User: The target is glycine cleavage system protein H from Lactobacillaceae, and the binder is an 80-residue minibinder. How does the starting design sit?

Target: MTNDSEYLKITEEDNYYTVGLQASAKEALGDVKFVDIVESNKSLNKGDMFASVEAKKAVVELEMPLDSKIIETNSDVEDNPESIYDNDTWLVKLEKK

Starting design: EPFTLHLPYDTGEELYLEVDRDEIFIRYRAREGAEPREVTLTGPYDITEDEIYEVAAEYDFPERVARIIIAQLRRWRRSQ

Model: All structures and binding outcomes here are computed predictions, with nothing measured experimentally. From the binder's first strand, Leu5 and Leu7 rest against the target's Phe34 and Tyr9 meets its Glu54; Asp10, in the following loop, pairs with its Lys56. From the second helix, Ile68 and Ala71 also cover Phe34, while Arg64, Arg67 and Arg75 form salt bridges with the target's Glu54, Glu61 and Asp79, respectively.

User: The binder's Tyr9 lies against the target's Glu54 and hydrogen-bonds to it. Weaker or stronger: the binder with Y9H?

Model: Far weaker, by prediction. No reliable binding pose emerges, so the starting design remains the working design. The smaller ring may give up support that this interface needs.

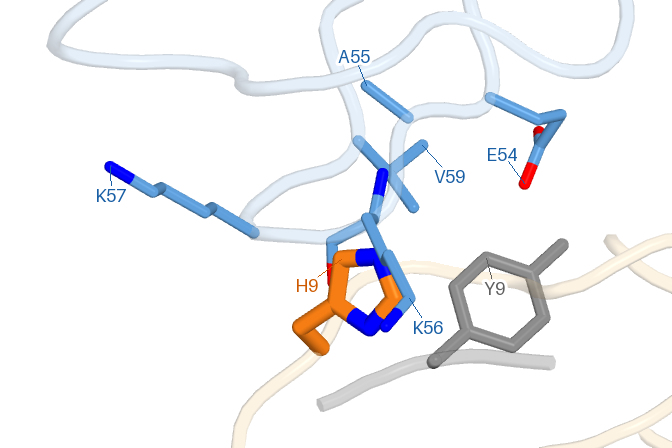
Y9H overlaid on the earlier pose near Glu54 and Lys56, with the old side chain gray, the new one orange and target residues blue. Here and below, any dashes link polar atoms that lie close in one sampled model; the text goes by what most predictions agree on, which may be fewer bonds.

User: Gln72, in the second helix, only grazes the target's Phe34. Is weaker binding predicted with Q72M?

Model: No; better binding is predicted, and Q72M enters the working design. Met72 packs against Phe34, probably because a flexible, nonpolar chain suits an aromatic face better than an amide does. The binder's Arg75 also trades Asp79 for the target's Asp36, Phe34 and Val35 backbone.

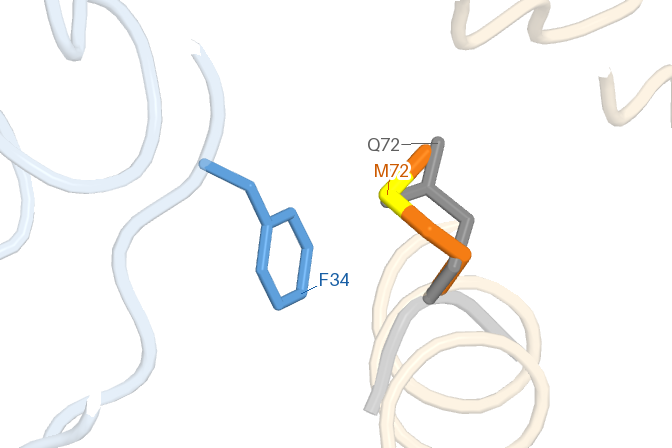
Q72M beside the target's Phe34.

User: The binder's Ala57, in the first helix, and Arg74, in the second, make no lasting target contact. Is A57E/R74K a weaker or stronger partner?

Model: Apparently neither in the prediction, and the edits are not kept. Neither new side chain engages the target, which may explain the tolerance.

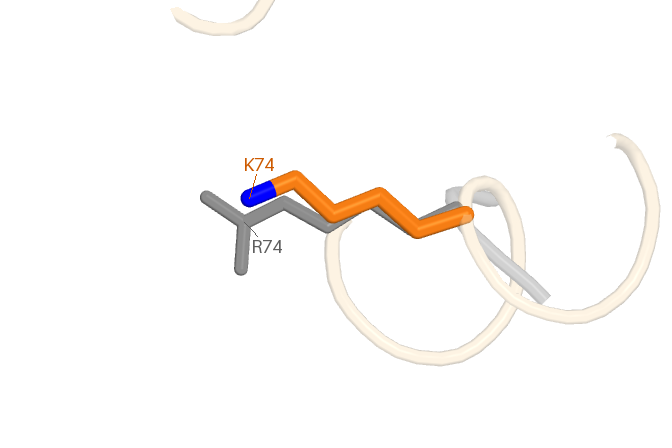
R74K, with no target residue near enough to draw.

User: Pro8, in the first strand, brushes the target's Lys56. Weaker or stronger with P8L?

Model: Weaker, as modelled, so proline stays. Leu8 still only brushes Lys56, and the binder's Tyr9 loses contact with the target's Val59. Proline's rigidity may help position its neighbor.

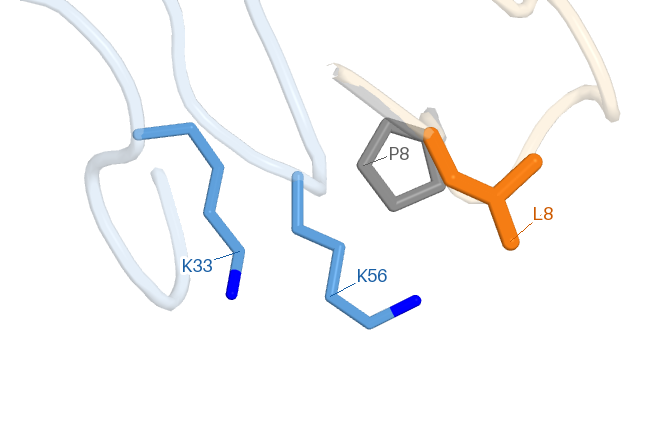
P8L near the target's Lys33 and Lys56.

User: The binder's Arg67 pairs with the target's Glu61. Arg75 pairs with its Asp36 and Glu78, lies on Phe34 and hydrogen-bonds to backbone. Would one expect R67K/R75F to bind less well?

Model: Yes, much weaker binding is expected, with no dependable pose, and both edits are dropped. Lysine retains its charge, whereas phenylalanine can form neither salt bridges nor side-chain hydrogen bonds. That makes R75F the likelier cause, though the pair cannot be separated.

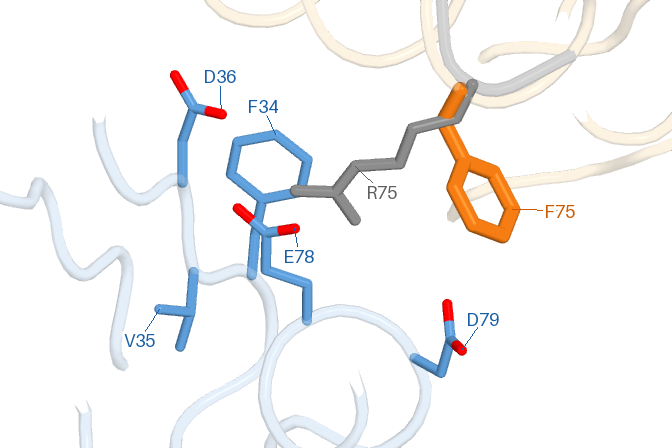
R75F overlaid on the earlier pose near the target's Phe34, Asp36 and Glu78.

User: Tyr9 now hydrogen-bonds to the target's Glu54 and touches its Val59, while Val65, in the second helix, has no steady target contact. Is Y9H/V65I a weaker or stronger partner?

Model: Stronger, the prediction suggests, and both edits join the working design. His9 packs against Glu54, keeps that hydrogen bond and adds one to the target's Ala55 backbone. Ile65 stays off the target, and the binder's Ala71 eases away from Phe34. Since Y9H fares badly in the starting design, histidine's value seems to depend on Met72, Ile65 or both; neither new edit can take sole credit.

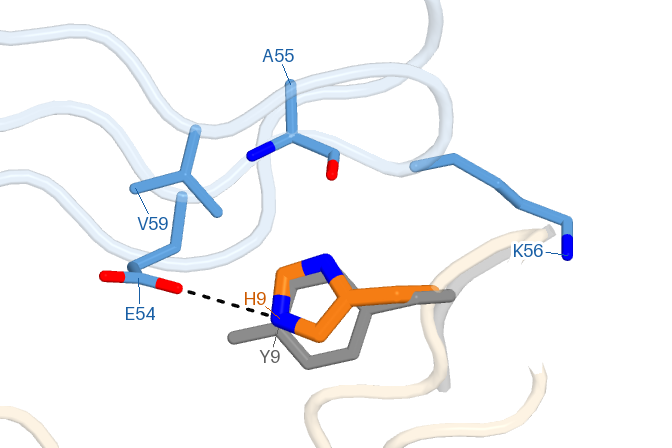
Y9H among the target's Glu54, Ala55, Lys56 and Val59.

User: His6, in the first strand, skims the target's Lys33, and Arg75 still pairs with its Asp36 and Glu78. Weaker or stronger with H6R/R75E?

Model: Predicted to be far weaker, without a credible pose, so neither is retained. Glu75 would face acidic residues and Arg6 would sit near a lysine. Either repulsion could contribute.

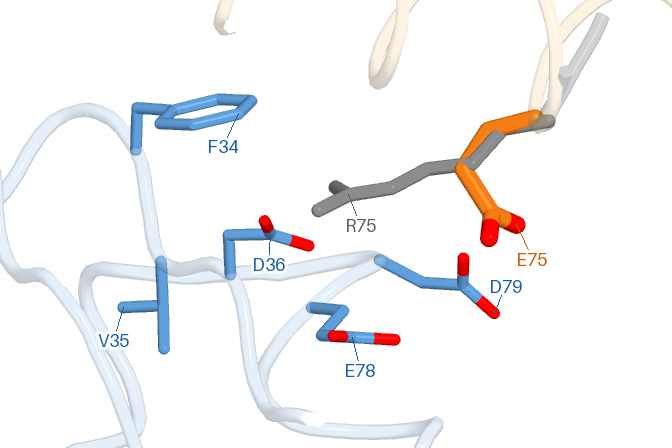
R75E overlaid on the earlier pose near the target's Phe34, Asp36 and Glu78.

User: The binder's Asp10 holds the target's Lys56 through a salt bridge and a backbone hydrogen bond, and touches Lys57. Is weaker binding expected with D10F?

Model: Yes, much weaker binding is predicted, and aspartate stays. Phe10 rests against Lys57 but loses the hold on Lys56, and a new contact between the binder's Ala71 and the target's Asp36 does not compensate. This lysine-bearing loop seems to prefer an acidic partner.

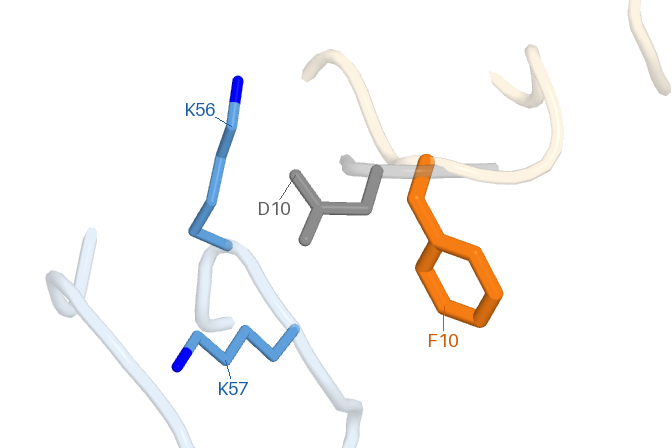
D10F beside the target's Lys56 and Lys57.

User: Ala71, in the second helix, lightly touches the target's Phe34 and Asp36. Is A71R a weaker or stronger partner?

Model: Weaker, it appears from the prediction, so it is set aside. Arg71 forms salt bridges with the target's Asp36 and Glu78, so the new contacts do not explain the loss. Perhaps it competes with the binder's Arg75, which already serves those acids.

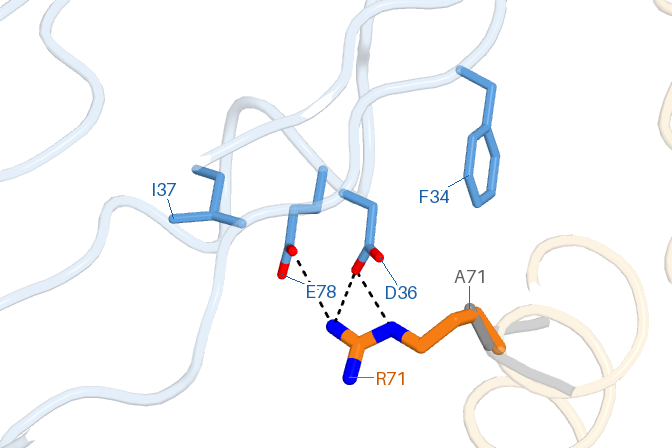
A71R near the target's Phe34, Asp36 and Glu78.

User: Starting from that same lightly touching Ala71, weaker or stronger with A71G?

Model: Far weaker, as computed, and alanine remains. Gly71 just grazes Phe34, although the binder's Arg78 gains a salt bridge to the target's Asp79. Glycine may loosen the helix; alanine plausibly steadies it without crowding its neighbors.

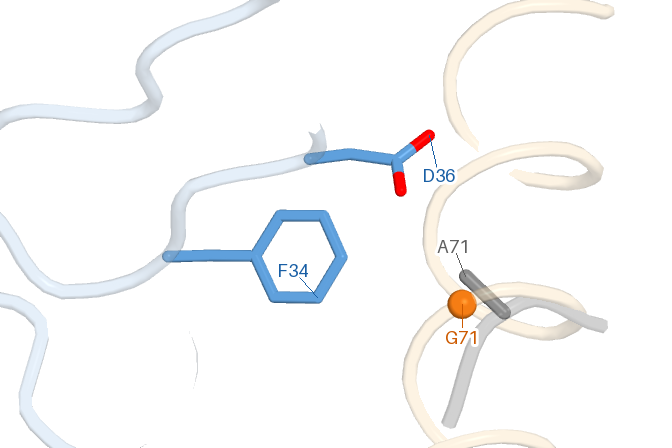
A71G near the target's Phe34 and Asp36.

User: The binder's Leu7 nestles against the target's Lys33, Phe34 and Glu54. Would one expect L7A to bind less well?

Model: Yes, far weaker binding is expected, and leucine is kept. No trustworthy pose is found. A methyl group is probably too short to fill this central space.

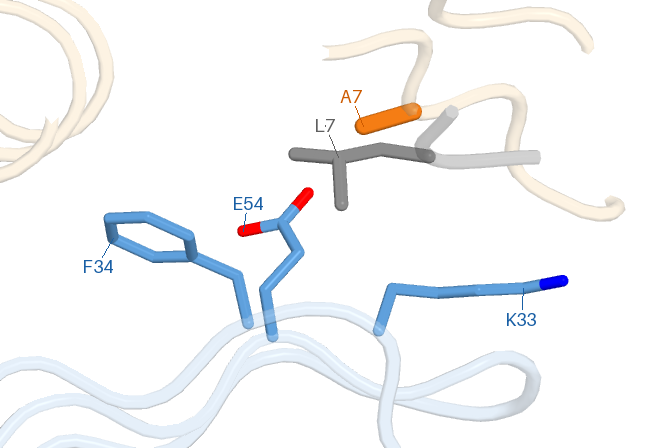
L7A facing the target's Lys33, Phe34 and Glu54.

User: Val19, in the binder's second strand, makes no persistent target contact. Is V19I a weaker or stronger partner?

Model: Stronger, according to the prediction, and V19I goes into the working design. Ile19 also stays off the target, so contacts offer no explanation. The extra carbon might improve the binder's internal packing.

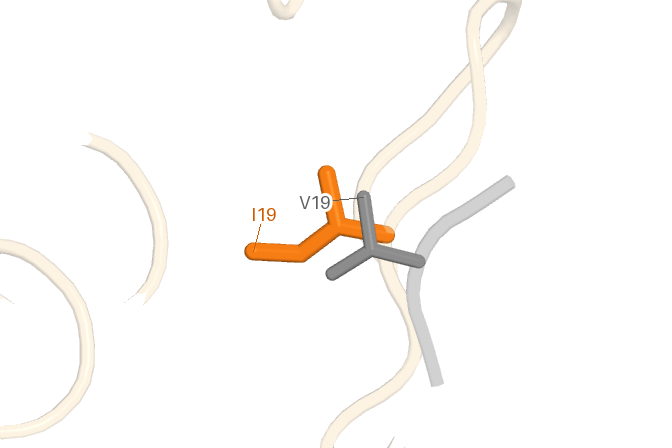
V19I, with no target residue within drawing range.

User: Arg64, in the second helix, lies along the target's Glu54 and Val59 and forms a salt bridge with Glu54. Weaker or stronger with R64Y?

Model: Much weaker, by prediction, with no convincing pose, so arginine stays. Tyrosine can hydrogen-bond, but its rigid, neutral ring probably cannot replace the charge pairing.

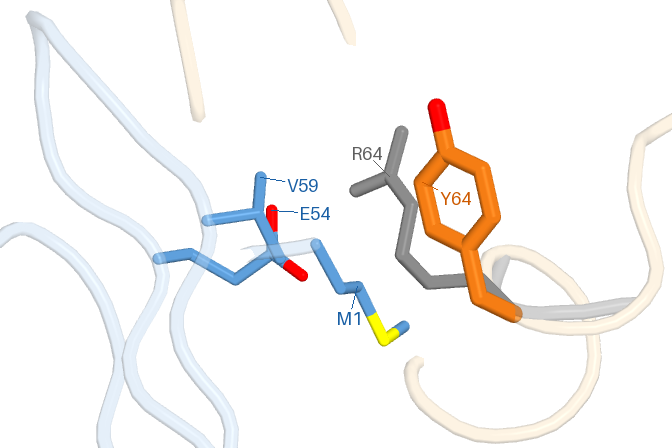
R64Y overlaid on the earlier pose near the target's Glu54 and Val59.

User: With Arg64 still on Glu54 and Val59, is weaker binding predicted for R64M?

Model: Yes, far weaker binding is predicted, and the edit is discarded. Again the pose is uncertain. Methionine resembles arginine's flexible stem without its charged tip, suggesting that packing alone is insufficient.

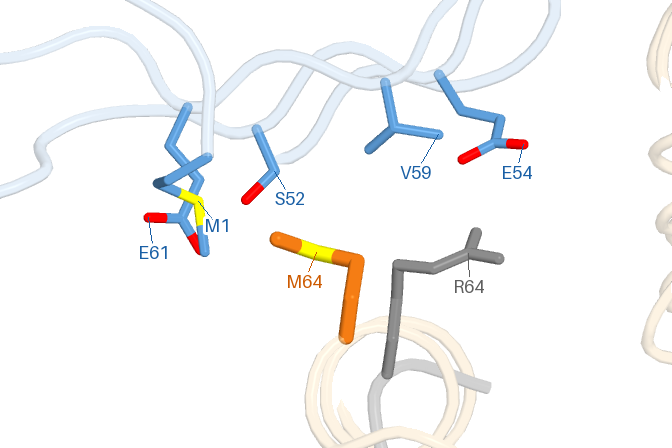
R64M near the target's Glu54, Val59 and Glu61.

User: Leu5, in the first strand, leans on the target's Phe34. Is L5T a weaker or stronger partner?

Model: Much weaker, the prediction indicates, so Leu5 remains. Thr5 makes no steady target contact. It suits a strand but is probably too short and polar to cover the ring.

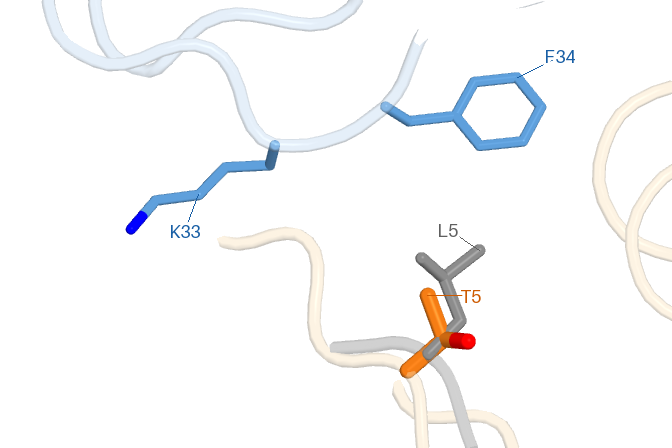
L5T near the target's Lys33 and Phe34.

User: The binder's Pro8 skims the target's Lys33 and Lys56, and Arg64 pairs with its Glu54. Weaker or stronger with P8A/R64F?

Model: Far weaker, as modelled, with no reliable pose, and neither edit is kept. Losing arginine's charge could suffice, given the other replacements there, but losing proline may also contribute.

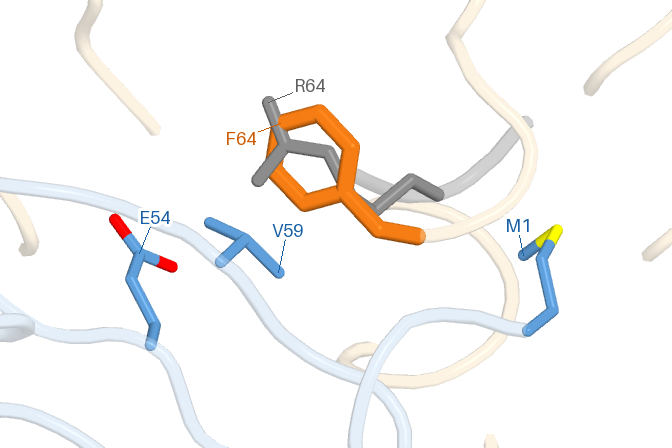
R64F near the target's Glu54 and Val59.

User: Which design is best overall, and what does this target want?

Model: The best carries Y9H/V19I/V65I/Q72M. It is predicted to bind far better than the start, with a confidently modelled interface.

Final design: EPFTLHLPHDTGEELYLEIDRDEIFIRYRAREGAEPREVTLTGPYDITEDEIYEVAAEYDFPERIARIIIAMLRRWRRSQ

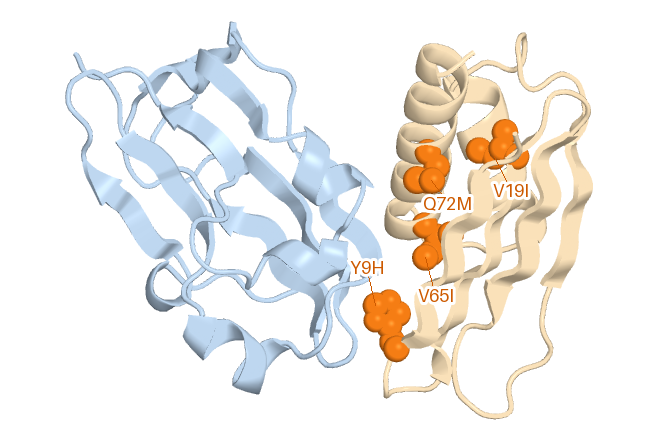
The final complex, with the target pale blue, the binder pale orange and side chains differing from the start as orange spheres.

The predictions favor sizeable nonpolar side chains around the target's Phe34, supplied by the binder's Leu5, Leu7, Ile68 and Met72, though Ile68 is never varied. Around that patch, they favor complementary charges: the binder's Asp10 against Lys56, Arg64 against Glu54, and Arg75 against Asp36 and Glu78, the last supported only by paired edits.

The binder's His9 hydrogen-bonds to the target's Glu54 and Ala55 backbone, but is favored only in the company of Met72 and Ile65. Away from the interface, isoleucine is preferred to valine at binder position 19.

The predictions argue against shrinking the binder's Leu5 or Leu7, neutralizing Asp10 or Arg64, replacing Pro8, or exchanging Ala71 for glycine or arginine, even when the exchange adds salt bridges.